Tuning a minibinder against a Paenibacillus STAS domain protein

An arginine stood out on one helix of the target, a STAS domain-containing protein from Paenibacillus, placing a positive charge beside a nonpolar patch of methionine, isoleucine and proline. Variants of a 94-residue minibinder were ranked against this site. All structures and outcomes came from comparing computer predictions, and none was measured.

Target sequence: MGKFILKTDSEKKIINIELEGTFSNEDGLKSIQAYQQTVNPITPSEYALQIDCRKLNVTAPDVVPLLEGCFVMFKADGFERVSLTLENNPILKMQLARLGRKAGLENLEITSTVQA

Starting binder: SPDLKDKVEDFLIYSFDLFKEGELTDKVALKEAKKQVKVFKKYGVNTLSGMNAYLDEGLDYEFKEKDELFVSKKDFNKFAKKVKKAVKIANKLS

Here is the predicted structure of the unmutated complex.
């Protein structure tokens, strides 16, 4: 089951999202709805979007279109920057980087917490 | 088709994740392969040789040149063989 936690820091102009587990289409749609309710009253171009993916699992093929749609939505909302944090997960990194490129999200930064 | 290539890549990435986690059993591999065979047929690819051509291209592009994903060539070959076997069986059952 996919878990989604969203916190807004209006002082620092940061939206923090934490993702955990494996998302179904239902989990994803609920998460998108919660995201939109948070973003509606703010100006996203003033905010950085920071997404903690350290506990996120690779997305199944039937759910991938929804995940791609999320990146399209982030691009359309125009955040100042979008960052994803992973932990030693090159497979997930490959999936997320590819979907970000497909969506045209050019201000996407993916950081791994892997220590050599 | 670019869209079909993307769908094949999604399938291979997910299947490889299951493989690395020790979760790509024969039954799980067949379950995912059945879904992918339906995708192939939706895009007009109805032959095993056509399906294998797409699988081979996806395996070469996404995985062969990314050393950070594989411990060894043995692991890559084991994964590729398992997926192609599952697609062959799934196609026969479809």
């Amino acid at each position: 089951m996919g878990k989604f936690i969203l916190k807004t820091d209006s002082e620092k102009k940061i939206i923090n999202i934490e993702l955990e587990g494996t998302f179904s289409n239902e989990d994803g749609l609920k998460s998108i709805q919660a995201y939109q309710q948070t973003v509606n009253p703010i100006t996203p171009s003033e905010y950085a979007l920071q997404i903690d993916c350290r506990k996120l699992n690779v997305t199944a093929p039937d759910v991938v279109p929804l995940l791609e749609g999320c990146f399209v939505m982030f691009k359309a909302d125009g955040f100042e920057r979008v960052s994803l944090t992973l932990e030693n997960n090159p497979i997930l990194k490959m999936q997320l980087a590819r979907l970000g490129r497909k969506a045209g999200l050019e201000n996407l930064e993916i950081t791994s917490t892997v220590q050599a | 088709s670019p869209d079909l290539k993307d769908k094949v890549e999604d399938f291979l990435i997910y299947s490889f994740d299951l493989f690395k986690e020790g979760e790509l059993t024969d039954k799980v591999a067949l379950k995912e392969a059945k879904k992918q065979v339906k995708v192939f047929k939706k895009y007009g690819v109805n032959t095993l040789s056509g399906m294998n051509a797409y699988l081979d291209e996806g395996l070469d592009y996404e995985f062969k040149e990314k050393d950070e994903l594989f411990v060894s060539k043995k692991d890559f070959n084991k994964f590729a063989k398992k997926v192609k076997k599952a697609v062959k069986i799934a196609n026969k059952l479809s």

The binder's first helix ran past the target's Arg98 and Lys102, its Ile91 and Met94, and its stretch from Val58 to Val64. The binder's third helix met target Pro90, Ile91 and Met94. Each round mutated the current lead, initially this starting design, and was compared with it.

Round 1. Ile89Val shortened a residue in the binder's fourth helix that had no lasting contact with the target. The variant ranked about the same and was not kept. Valine also stayed clear of the target, which probably explained the indifference.

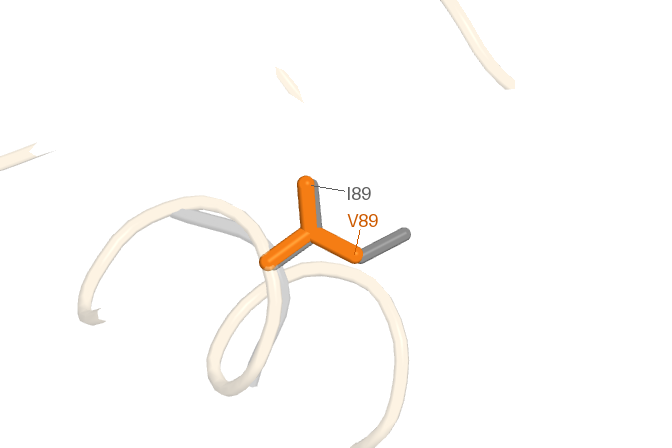
Ile89Val, with no target residue near enough to draw; close-ups show old side chains in gray, new ones in orange and target residues in blue. Only one of the repeated predictions is pictured each time, with dashes for its possible hydrogen bonds; the text follows the consensus of the predictions, so the two can differ.

Round 2. Phe63Tyr added a hydroxyl to a third-helix ring that rested on target Met94. Predicted affinity was essentially unchanged, and the lead stayed. Tyrosine left Met94 while binder Glu65 moved against it, perhaps compensating, and binder Glu9 lost its salt bridge to target Arg98.

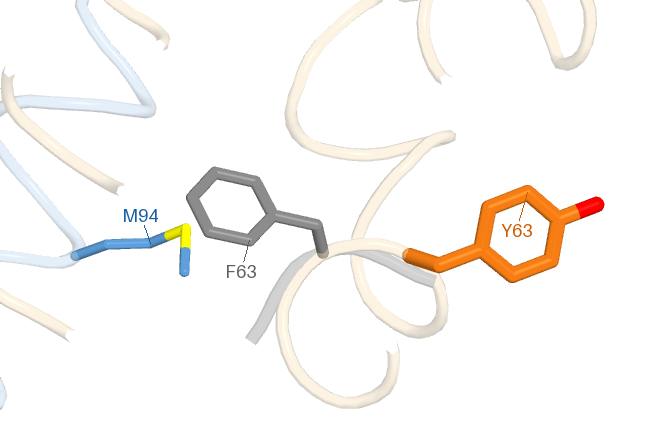
Phe63Tyr beside target Met94.

Round 3. Asp10Val replaced a first-helix acid that touched target Pro61 and Val64 and formed a salt bridge with Arg98. The mutation was expected to reduce affinity and was dropped. The binder could not be placed reliably; lost charge pairing and valine's poor fit to helices were both plausible causes.

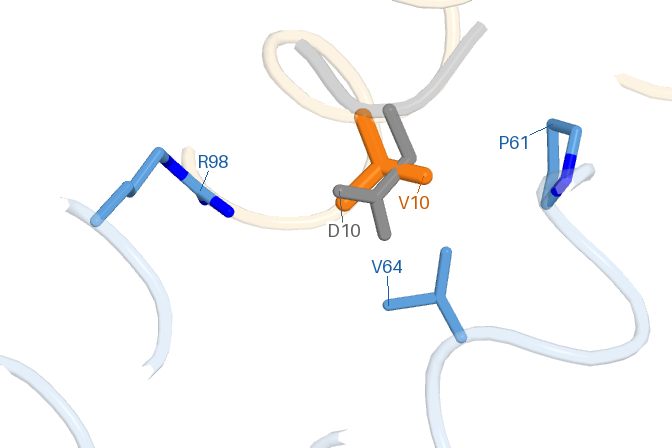
Asp10Val with target Pro61, Val64 and Arg98.

Round 4. Asp6Trp and Asp17Leu made two first-helix acids hydrophobic. Asp6 had paired with target Arg98 and Lys102, while Asp17 lay against target Val58 and Ile91. This variant ranked far lower. Its binding position was uncertain, and although losing the salt bridges may have hurt, neither mutation was tested alone.

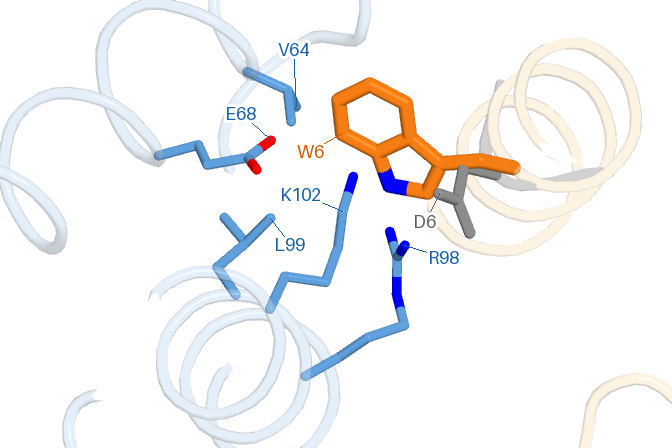
Asp6Trp laid onto the earlier design's pose, near target Arg98 and Lys102.

Round 5. Ile13Gln, Lys20Phe and Leu69Tyr came together. In the first helix, Ile13 had touched target Met94 and Lys20 target Ile91; in the third, Leu69 met both, plus target Pro90. The trio was predicted to diminish binding sharply. No dependable arrangement emerged, possibly because added polarity and bulk disturbed the fit over the nonpolar patch.

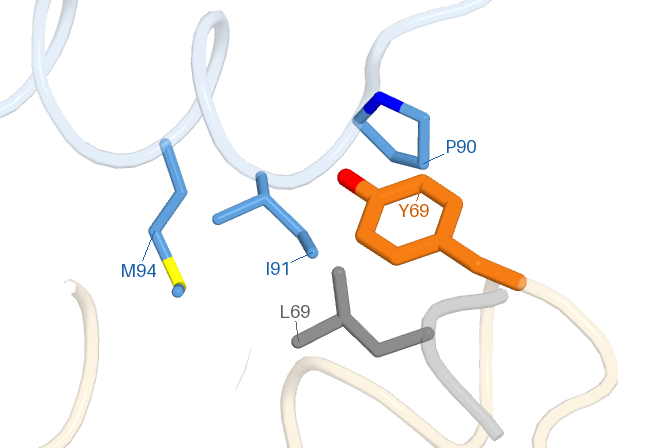
Leu69Tyr overlaid on the earlier pose, with target Pro90, Ile91 and Met94.

Round 6. Asp10Leu and Asp17Met removed one acid paired with target Arg98 and another beside target Val58 and Ile91. The result was expected to be a much weaker binder. It had no trustworthy modelled interface, though round 3 suggested that losing Asp10 contributed.

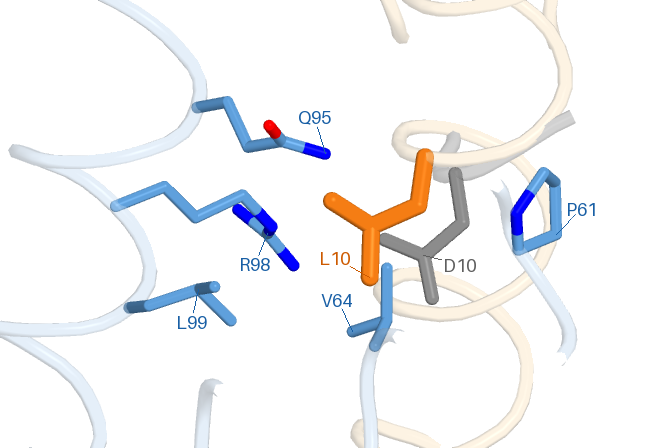
Asp10Leu among target Pro61, Val64 and Arg98.

Round 7. Phe11Ser shrank a first-helix residue that grazed target Pro61, and Leu69Met altered the contact with target Pro90, Ile91 and Met94. The pair ranked far lower, leaving the starting design in the lead. With no reliable placement, contacts offered no explanation, though the phenylalanine may have supported the binder's own fold.

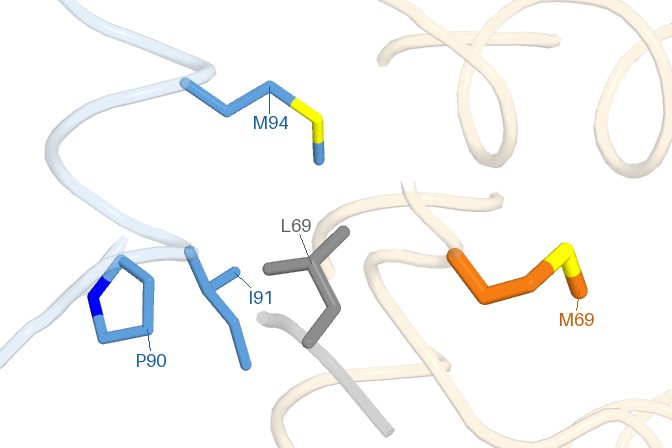
Leu69Met superimposed on the earlier pose, facing target Pro90, Ile91 and Met94.

Round 8. Phe16Ile exchanged a first-helix ring lying on target Ile91 for a smaller, branched side chain. Expected affinity held level, and the mutation was not retained. Isoleucine only brushed Ile91, while binder Asp6 gained a backbone hydrogen bond with target Arg98. The ring appeared dispensable.

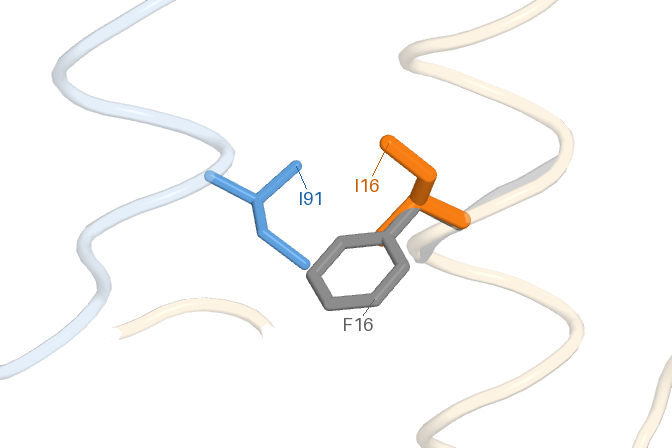
Phe16Ile next to target Ile91.

Round 9. Glu62Leu removed a third-helix charge at the fringe of target Met94. It was predicted to boost binding greatly, and the variant became the current lead. Leucine itself made no persistent target contact, but binder Ile13 reached target Arg98, and binder Glu65 replaced Phe63 against Met94. The benefit may have been indirect, through a steadier helix or less charge near a nonpolar surface.

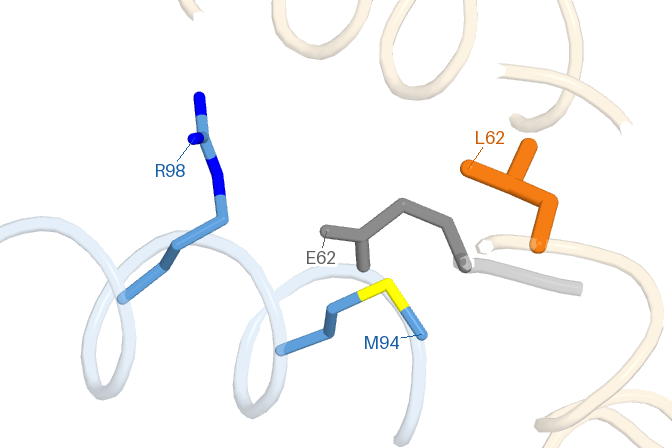
Glu62Leu with target Met94 and Arg98.

Round 10. Asp10Lys reversed the charge that sat by target Pro61 and Val64 and paired with Arg98. A large drop in affinity was predicted, with no settled binding position. Repulsion from Arg98 was a likely factor, and the earlier valine and leucine variants were also consistent with a preference for aspartate.

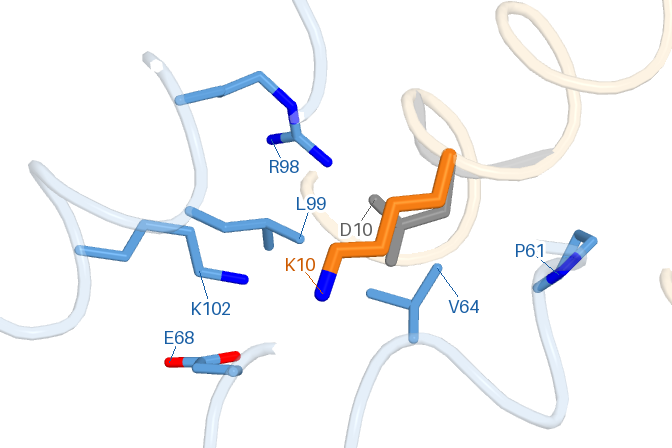
Asp10Lys laid onto the earlier pose, near target Pro61, Val64 and Arg98.

Round 11. Asp6Tyr, Tyr14Leu and Asp17Met changed the first helix. Asp6 had bridged to target Arg98 and Lys102, Tyr14 covered target Thr59, Ala60 and Pro61, and Asp17 met target Val58 and Ile91. The variant ranked far below the current lead and could not be positioned with confidence. As in round 4, lost salt bridges were one possible cause.

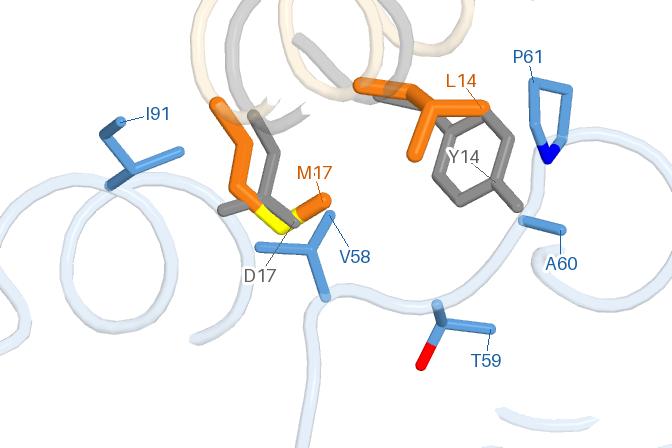
Tyr14Leu and Asp17Met with target Val58 through Pro61 and Ile91.

Round 12. Glu9Met replaced a first-helix salt bridge partner of target Arg98, and Phe70Gln changed a loop residue resting on target Pro90. Together they were expected to enhance affinity, and both were carried forward. Met9 lay against Arg98, Gln70 skimmed target Asn88 and Pro90, and binder Leu62 now reached target Met94. Binder Ile13 shifted from Arg98 to target Gln95. Methionine may have suited the arginine's hydrocarbon stem, though either mutation could have supplied the gain.

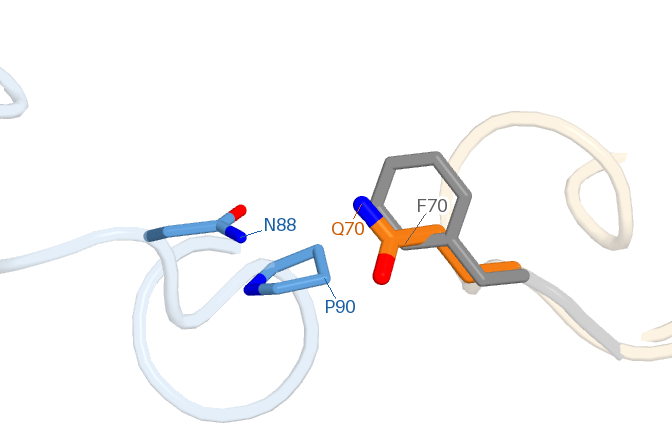
Phe70Gln beside target Asn88 and Pro90.

Round 13. Phe16Leu and Asp17Ser changed two neighbours of target Ile91, the second also touching target Val58, while Asp75Gly altered a fourth-helix residue outside the interface. The combination ranked higher and became the current lead. Leu16 and Ser17 kept their predecessors' partners, and binder Gln70 settled against target Pro90. A small, neutral serine may have sat more easily than an acid between nonpolar residues, but its contribution was not isolated.

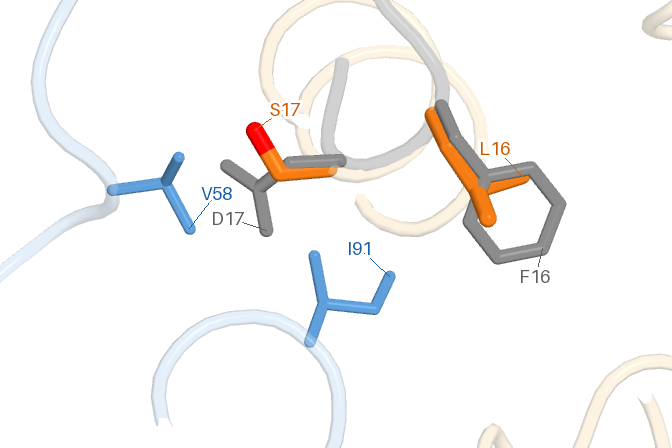
Asp17Ser and Phe16Leu with target Val58 and Ile91.

Round 14. Tyr14Met replaced the ring now spanning target Val58 through Pro61, and Glu65Ser shortened a third-helix contact with target Met94. This was expected to be a weaker binder. Methionine reached only Ala60 and Pro61, and serine hardly met Met94, suggesting that reduced coverage was the cost.

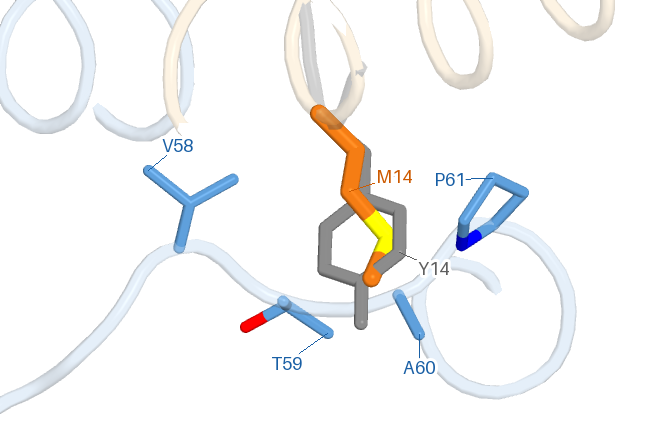
Tyr14Met along target Val58, Thr59, Ala60 and Pro61.

Round 15. Leu62Pro and Leu69Thr replaced two third-helix leucines on target Met94, with Leu69 also covering target Pro90 and Ile91. The pair was predicted to diminish binding. Both new residues made only glancing contacts, and binder Ser17 and Glu65 lost touch with Ile91 and Met94, respectively. Proline may have distorted the helix, while threonine offered less nonpolar surface.

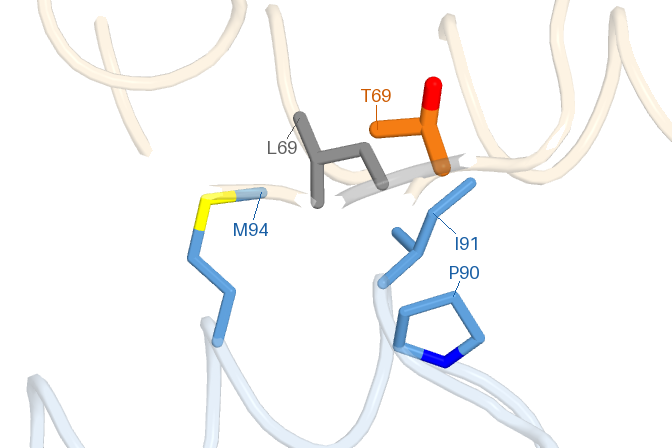
Leu69Thr facing target Pro90, Ile91 and Met94.

Round 16. Lys20Met changed a contact with target Ile91, and Leu69Tyr enlarged the residue over target Pro90, Ile91 and Met94. The variant ranked lower. Both positions kept their partners, but binder Glu65 left Met94, and binder Gln70 lost its Pro90 contact and a hydrogen bond to target Asn88. The larger tyrosine may have displaced its neighbours.

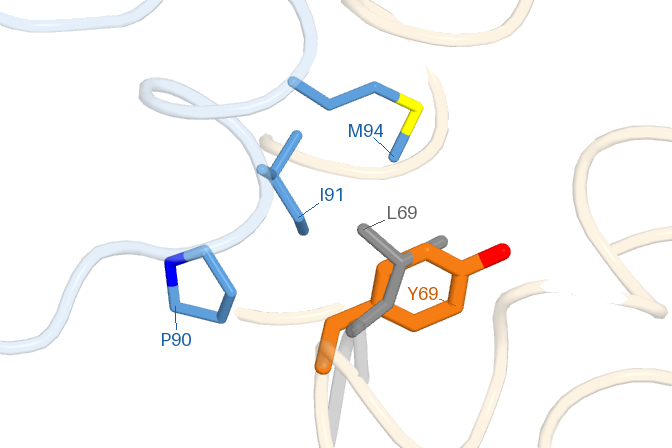
Leu69Tyr with target Pro90, Ile91 and Met94.

Round 17. Leu16Trp put a double ring in place of a leucine touching target Ile91. It was expected to reduce affinity, so leucine stayed. Tryptophan held Ile91 and binder Ile13 gained contacts, but binder Ser17 and Lys20 lost Ile91, and Gln70 left target Pro90. Since phenylalanine, isoleucine and leucine had all been tolerated, excess bulk seemed the likely cause.

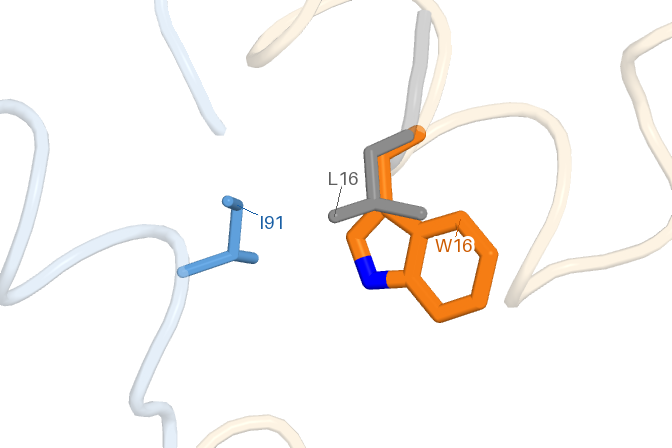
Leu16Trp beside target Ile91.

Round 18. Pro2Ser and Lys31Glu altered residues in the first and second helices, neither in regular contact with the target. Predicted binding stayed about the same, and the current lead stood. The new residues also remained off the interface, probably explaining the lack of effect.

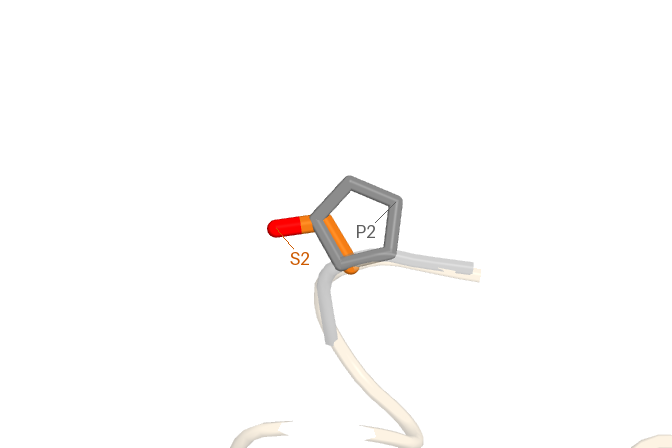
Pro2Ser, with no target residue close enough to show.

The best design was the round 13 variant, which ranked far higher than the start and had a confidently predicted interface. It carried Glu9Met, Phe16Leu, Asp17Ser, Glu62Leu, Phe70Gln and Asp75Gly.

Final binder: SPDLKDKVMDFLIYSLSLFKEGELTDKVALKEAKKQVKVFKKYGVNTLSGMNAYLDEGLDYLFKEKDELQVSKKGFNKFAKKVKKAVKIANKLS

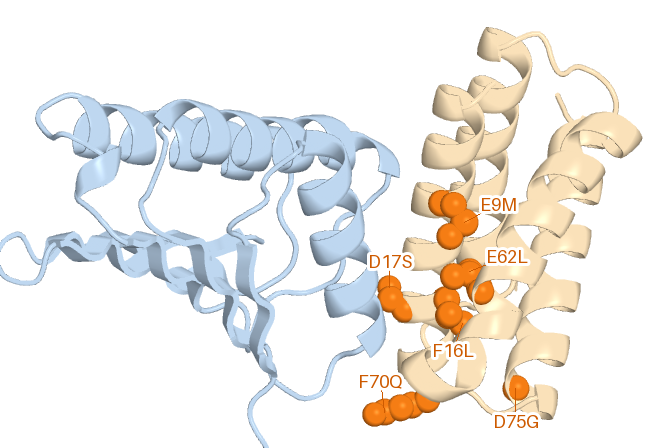
The final complex, with the target pale blue, the binder pale orange and side chains that differ from the start as orange spheres.

At the charged end of the site, the predictions favored aspartate at binder positions 6 and 10. Asp6 paired with target Arg98 and Lys102, while Asp10 lay against target Pro61 and Val64, without its earlier salt bridge in the final model. Every variant lacking either ranked lower, although only Asp10 was changed alone. Binder position 9 accommodated methionine against the arginine.

Around target Pro90, Ile91 and Met94, the predictions favored medium-sized nonpolar side chains: binder Ile13, Leu16, Leu62 and Leu69, with the clearest single gain coming from leucine at 62. Binder Ser17, Lys20, Tyr61, Glu65 and Gln70 supplied a more polar rim, and Tyr14 a broad ring across target Val58 through Pro61, though support for most of these came from combined mutations or contacts alone. The changes to avoid were a positive charge at binder position 10, tryptophan at 16 and, more tentatively, large hydrophobic residues at 17, proline at 62 or replacements for Tyr14 and Leu69.